# Mutating a minibinder against a thioredoxin-like fold protein

The target is a thioredoxin-like fold domain-containing protein from a Candidatus Saccharibacteria bacterium: MRAVILYHPRSEHEGTVQEYVHDFKRFKGKDLEMVSLETREGADLARLYDVVRYPAIIVIGPDGVLQKIWEAPIMPLMDEVSSYVSDYDRDIARAALLST

The starting binder has 94 residues: SEEDAEALEKVQSYIRIFLRMLAEAAPELSEEISRAQSILEAGVSTEEEAQELGQALERLAQALEEKGEEGEAFLQELQRLIKILGAVRERMAQ

Predicted structure:
């Protein structure tokens, strides 16, 4: 699972996004990728998944299928987002598969 | 306890983020928002301080109720946060 937060740089919400990502790492030990809408990747993600309100958190499966989306103005609880983001659990699952 | 302190810090983080999003969406509520933000900035570590935060959020909820339909989504989330904070406070009192 890949979790991304899409945001407008130099917007009023950029500082809030930075704080959310920082606290997510602090409380959950997991990464949430900040992706600016001014980058090619950010614009492509927004177009591909029809994201229209920002900031937005999206979770994308390994096959590129959108699993979950949360759009502004209400930011989701970090526990809810964390249930989809499994950097540690994904690494453990891959290690287990490779060891069999 | 350490678990109670962490829970209090997590709910404070979420409330701070909520208030920033609300301030952008409803600048007319700046007085009520600023009061809650000031309590968070000073730091909340005791039940008494958490009670003070809860009271400020209740006043903000009353102001949101007056907005009617436009404030309904924020009001529902704020009431959820007040409930979470209340549960943390109840644990601290034990």
């Amino acid at each position: 699972m890949r979790a991304v937060i899409l945001y407008h740089p130099r917007s009023e919400h950029e500082g809030t996004v930075q704080e959310y990502v920082h606290d997510f790492k602090r409380f959950k030990g997991k990464d949430l990728e900040m992706v600016s809408l001014e980058t090619r990747e950010g614009a492509d993600l927004a177009r591909l998944y029809d994201v229209v309100r920002y900031p937005a958190i999206i979770v994308i499966g390994p096959d590129g299928v959108l699993q979950k989306i949360w759009e502004a103005p209400i930011m989701p609880l970090m526990d809810e987002v964390s249930s989809y983001v499994s950097d540690y659990d994904r690494d453990i699952a891959r290690a287990a598969l490779l060891s069999t | 306890s350490e678990e109670d302190a962490e829970a209090l810090e997590k709910v404070q983080s979420y409330i701070r983020i909520f208030l920033r999003m609300l301030a952008e969406a409803a600048p007319e509520l700046s007085e009520e928002i600023s009061r809650a933000q000031s309590i968070l900035e000073a730091g909340v570590s005791t039940e008494e301080e958490a009670q003070e935060l809860g009271q400020a959020l209740e006043r903000l909820a009353q102001a949101l109720e007056e907005k009617g339909e436009e404030g309904e989504a924020f009001l529902q989330e704020l009431q959820r946060l007040i409930k979470i904070l209340g549960a943390v406070r109840e644990r601290m009192a034990q």

The target site combines a helical face, carrying Thr16, Glu19, Tyr20, Asp23, Arg26 and Phe27, with a largely nonpolar loop from Pro73 to Leu77. The binder meets it with helices 1 and 4. Every structure and binding outcome here is computed, not measured. Each mutant changes the binder and is compared with the current lead, initially the starting design.

## Glu9 to Asp, Glu77 to Val

What happens with Asp in helix 1 and Val in helix 4? This mutant is expected to be a weaker binder. Asp9 keeps the salt bridge to target Arg26 and packing against Phe27, and Val77 still touches target Ile74. Binder Glu24 leaves target Glu12, but the contacts offer little explanation.

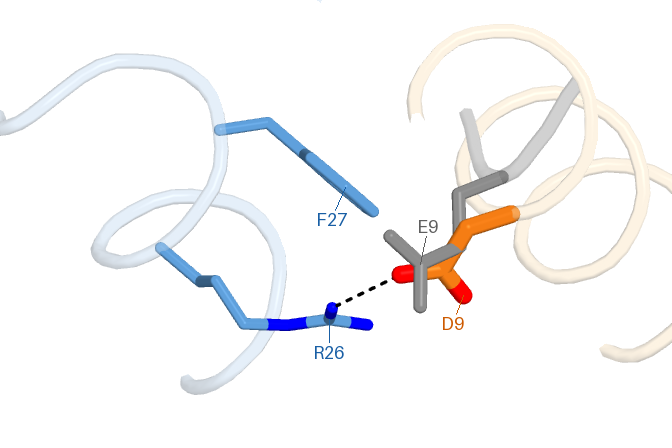
Glu9 to Asp beside target Arg26 and Phe27, with the old side chain gray, the new one orange and target residues blue. Dashes in these pictures mark polar contacts in a single prediction; the discussion ignores those that don't recur across predictions.

## Arg20 to Tyr

How does Tyr fare at this helix 1 position? The predicted effect is strongly negative, with no reliable binding arrangement. Arg20 lies against target Thr16 and pairs with Glu19; a rigid ring may fit poorly where that flexible chain sits.

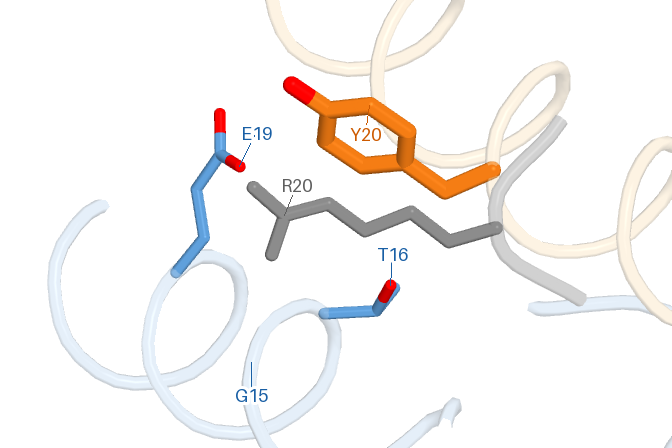
Arg20 to Tyr, with target Gly15, Thr16 and Glu19.

## Lys10 to Leu, Glu24 to Gln

What follows from removing two helix 1 charges? The mutant is expected to be a stronger binder and becomes the current lead. Leu10 stays against target Phe27, giving up a salt bridge to Asp79 but escaping the like charge of Lys28. Gln24 replaces an acid beside target Glu12 and hydrogen-bonds to its backbone. Either relief from repulsion could contribute.

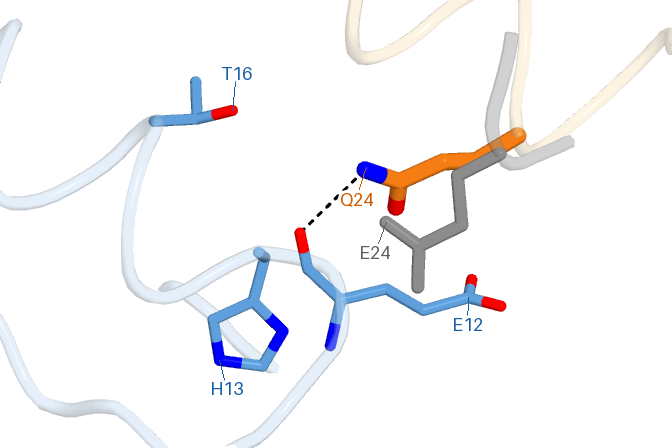
Glu24 to Gln, with target Glu12, His13 and Thr16.

## Arg16 to Asn, Arg80 to Met

What if helices 1 and 4 each lose an arginine? A much weaker binder is expected, and its placement is uncertain. In the current lead, Arg16 pairs with target Glu19, while Arg80 pairs with target Glu80 and touches Leu77. Losing both salt bridges may be the cost.

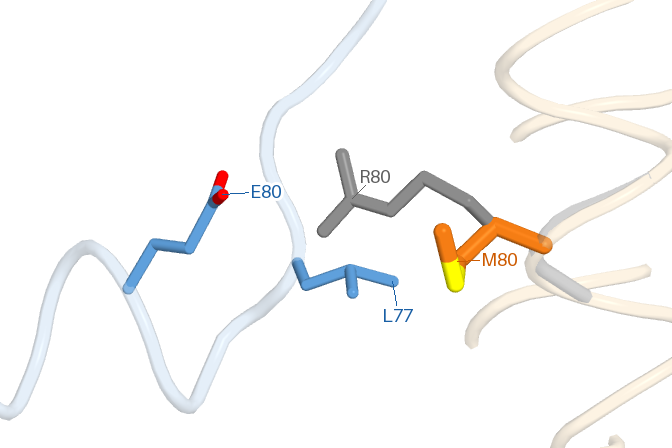
Arg80 to Met, overlaid on the earlier pose, with target Leu77 and Glu80.

## Leu10 to Ala

Does size matter at this helix 1 position? The predicted effect of Ala is negative. It still touches target Phe27, but a methyl group presumably covers less of the ring than leucine does.

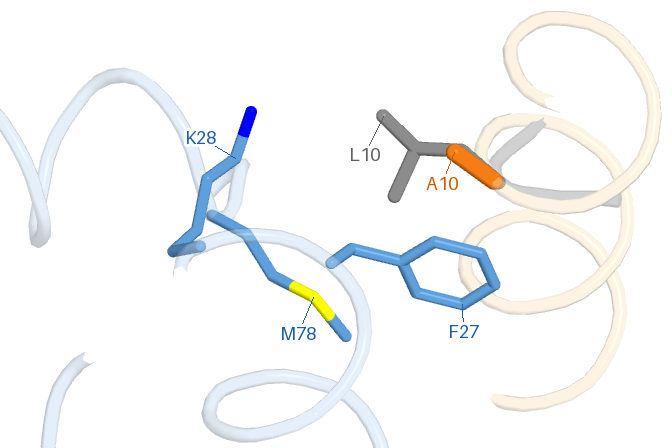
Leu10 to Ala, with target Phe27, Lys28 and Met78.

## Leu10 to Met, Glu77 to Arg

What about Met in helix 1 with Arg in helix 4? Predicted binding is about the same, so the current lead stays. Met10 preserves nonpolar packing against target Phe27. Arg77 keeps target Ile74 and adds Leu77, a hydrogen bond to the Met75 backbone and a salt bridge to Glu80, without net benefit.

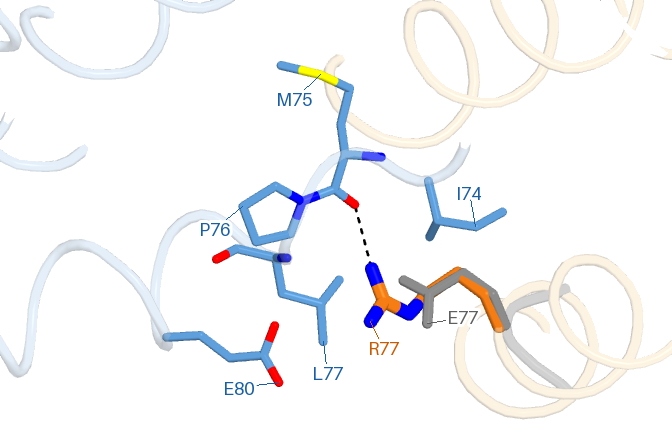
Glu77 to Arg, with target Ile74, Met75, Pro76, Leu77 and Glu80.

## Glu77 to Ile, Leu81 to Tyr

How does helix 4 take Ile and Tyr together? The predicted effect is strongly negative, and no dependable pose emerges. In the current lead, Glu77 rests on target Ile74 and Leu81 only grazes target Leu77. A branched chain or a large ring may crowd this loop.

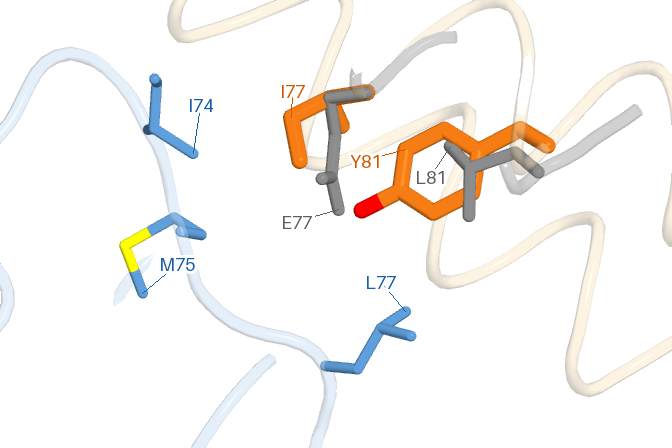
Glu77 to Ile and Leu81 to Tyr, with target Ile74, Met75 and Leu77.

## Tyr14 to Glu, Met21 to Glu

What do two glutamates do in helix 1? This mutant is expected to bind much more weakly. Like the tyrosine, Glu14 touches target Leu77 and Met78, though its backbone hydrogen bond moves from Asp79 to Met78. Glu21 abandons methionine's contacts with target Thr16, Pro55 and Pro73 for Ile74 and Met75. Charge may be costly in that largely nonpolar patch.

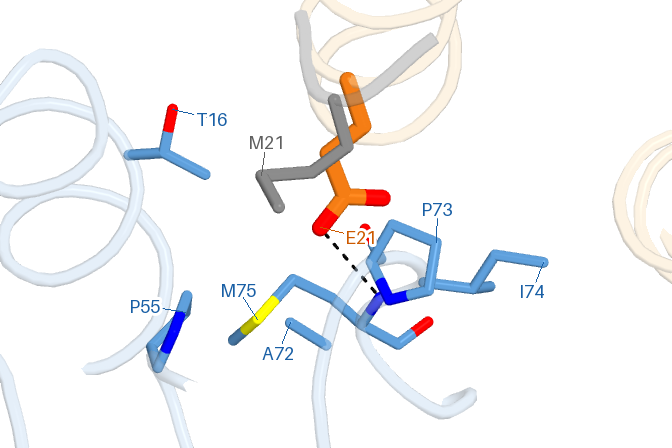
Met21 to Glu, with target Thr16, Pro55 and Ala72 through Met75.

## Ile17 to Met, Met21 to His

And Met and His, a turn apart in helix 1? The predicted effect is strongly negative, leaving the pose unresolved. Ile17 normally fits against target Thr16, Tyr20 and Met75, beside Met21's patch. Changing shape and polarity together probably disturbs this central packing.

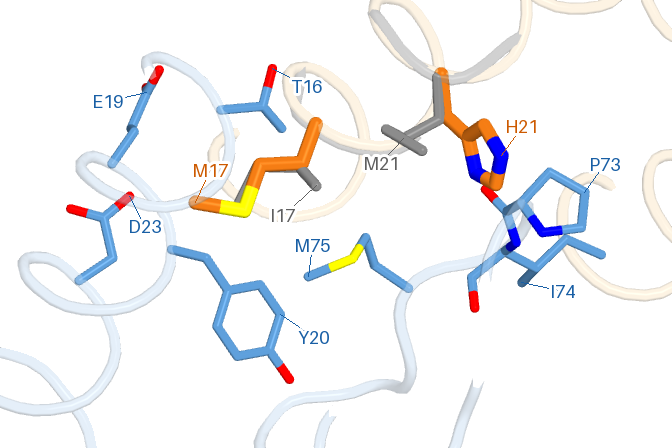
Ile17 to Met and Met21 to His, overlaid on the earlier pose, with target residues including Thr16, Tyr20 and Met75.

## Glu77 to Gln

What does an amide do in place of this helix 4 acid? The predicted effect is positive, and the mutant becomes the current lead. Gln77 still rests on target Ile74, while binder Tyr14 shifts from target Met78 to Met75 and Pro76. A neutral, polar chain may sit more comfortably than an acid against this loop.

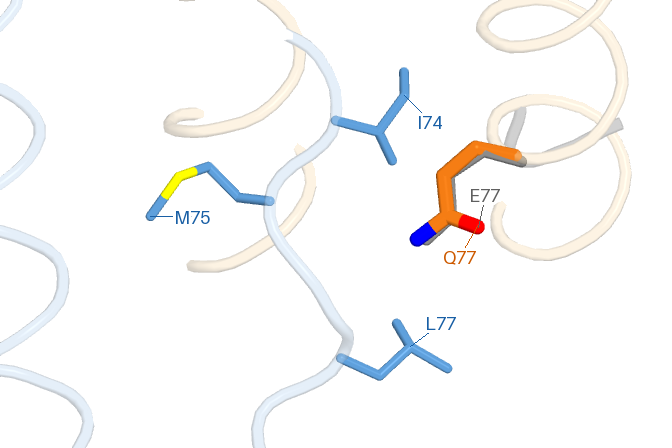
Glu77 to Gln, with target Ile74, Met75 and Leu77.

## Tyr14 to Val, Met21 to Lys

How do Val and Lys fare in helix 1? A far weaker binder is expected, with no trustworthy pose. Val cannot reproduce Tyr14's hydrogen bond to the target Met75 backbone, and Lys brings charge to Met21's place against target Pro55 and Pro73. Either could be responsible.

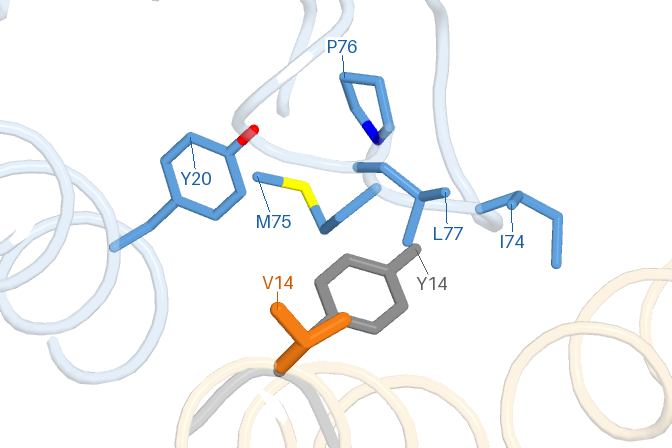
Tyr14 to Val, overlaid on the earlier pose, with target Tyr20 and Ile74 through Leu77.

## Ser13 to Phe, Phe74 to Leu

What if helix 1 gains a ring and helix 4 loses one? The predicted effect is strongly negative. Phe13 trades serine's hydrogen bond to target Asp23 and contact with Phe27 for packing against Glu19, Tyr20, Asp23 and Met78. Leu74 keeps target Pro73 but loses Ile74. The new packing apparently cannot offset these losses.

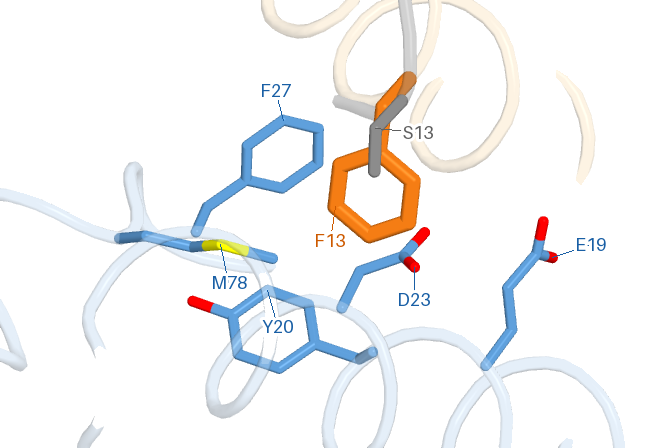
Ser13 to Phe, with target Glu19, Tyr20, Asp23, Phe27 and Met78.

## Leu10 to Asp

How does an acid do here in helix 1? The mutant is expected to be a much weaker binder. Asp10 still touches target Phe27 and gains a salt bridge to Lys28, suggesting that nonpolar cover for the ring matters more than a charge pair.

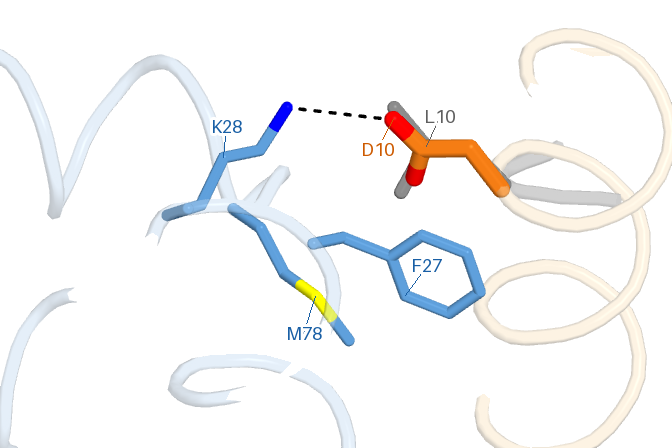
Leu10 to Asp, with target Phe27, Lys28 and Met78.

## Tyr14 to Asp, Ala36 to Val

What comes of Asp in helix 1 and Val in helix 2? A stronger binder is expected, and it becomes the current lead. Asp14 keeps target Leu77, gives up Met75 and Pro76, and hydrogen-bonds to the Met78 backbone. Binder Leu10 gains target Met78, and Met21 gains Met75, so the smaller residue may let helix 1 settle. Position 36 makes no steady target contact before or after, but its contribution cannot be separated.

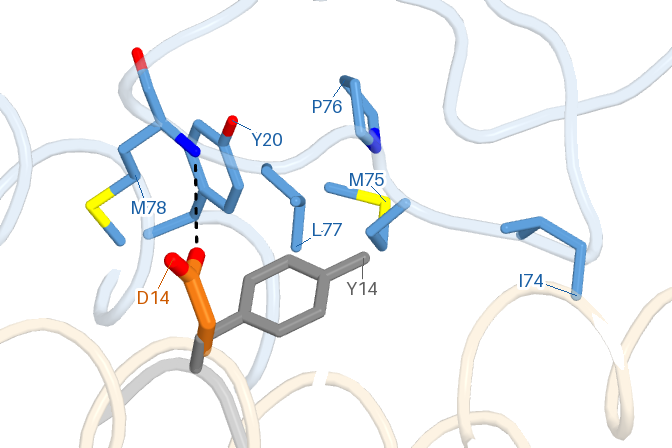
Tyr14 to Asp, with target Tyr20 and Ile74 through Met78.

## Ala73 to Tyr, Phe74 to Leu

What if the helix 4 ring moves back one position? The predicted effect is negative. Tyr73 adds target Pro73 to alanine's contact with Ile74, but Leu74 only brushes the two residues that Phe74 covers. The ring may be better placed at 74.

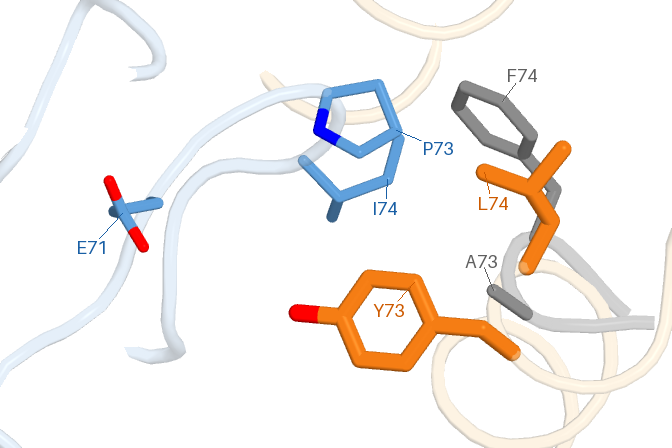
Ala73 to Tyr and Phe74 to Leu, with target Glu71, Pro73 and Ile74.

## Arg16 to Trp, Arg20 to Thr

What happens when these two helix 1 arginines go? Little change in binding is predicted, and the current lead stays. Both salt bridges to target Glu19 disappear, but Trp16 hydrogen-bonds to Glu19 and Thr20 to target Thr16. Neutral partners can apparently substitute.

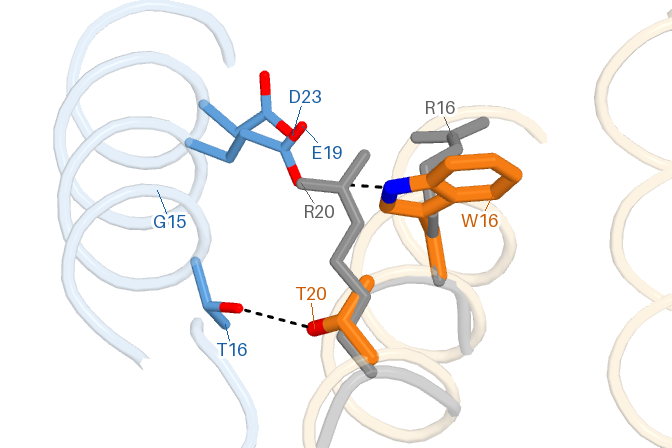
Arg16 to Trp and Arg20 to Thr, with target Gly15, Thr16, Glu19 and Asp23.

## Met21 to Leu, Gln24 to Phe

How do Leu and Phe compare in helix 1? The predicted effect is neutral, so neither is kept. Leu21 holds target Thr16 and Met75 and trades Pro55 and Pro73 for Ile74. Phe24 touches target Glu12 without the hydrogen bond. Staying nonpolar at 21 and uncharged at 24 may suffice.

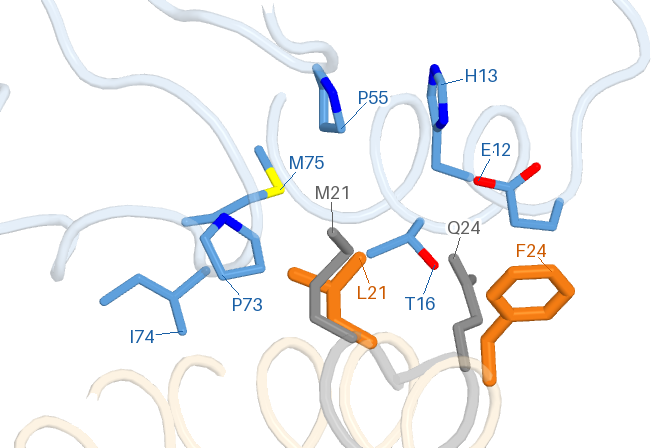
Met21 to Leu and Gln24 to Phe, with target residues including Glu12, Thr16, Ile74 and Met75.

## Leu10 to Gln, Leu81 to Trp

What about Gln in helix 1 with Trp in helix 4? This mutant is expected to be a much weaker binder. Gln10 keeps target Phe27 and hydrogen-bonds to Lys28 and Asp79, but loses Met78. Trp81, like leucine, touches target Leu77. Polarity at 10, bulk at 81 or both may be responsible.

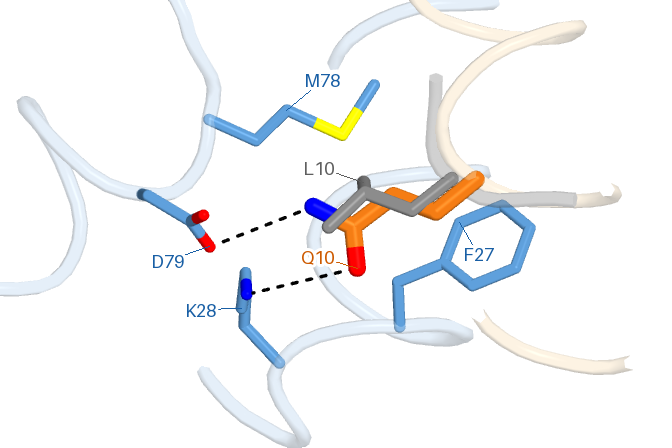
Leu10 to Gln, with target Phe27, Lys28, Met78 and Asp79.

## The final design

The best design carries Lys10 to Leu, Tyr14 to Asp, Glu24 to Gln, Ala36 to Val and Glu77 to Gln. It is expected to be a far stronger binder than the start, and its interface is confidently predicted.

Its sequence is: SEEDAEALELVQSDIRIFLRMLAQAAPELSEEISRVQSILEAGVSTEEEAQELGQALERLAQALEEKGEEGEAFLQQLQRLIKILGAVRERMAQ

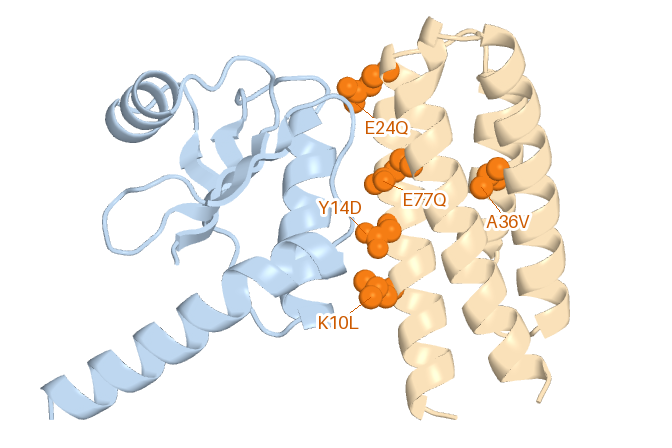
The final complex, with the target pale blue, the binder pale orange and side chains that differ from the start as orange spheres.

## What this target wants

The predictions favor a sizeable nonpolar side chain at binder position 10, against target Phe27 and Met78. They also favor keeping binder Ile17 and Met21 (or Leu) over target Thr16 and Met75, and binder Phe74 on target Pro73 and Ile74, though these three are only changed in paired mutations.

Around that core, the favored binder has Ser13 bonding to target Asp23, Asp14 reaching the target Met78 backbone, an uncharged residue 24 beside target Glu12, and Gln77 against the loop. Binder Glu9, Arg16, Arg20 and Arg80 supply salt bridges, although Trp16 and Thr20 together can replace the middle two.

The predictions argue against Ala or Asp at binder position 10 and Tyr at 20. With less certainty, since the evidence comes from pairs, they disfavor polar or charged residues at 21, Gln at 10, Val or Ile at 77, and rings at 13 or 81. Extra hydrogen bonds and salt bridges do not appear to repay lost nonpolar packing.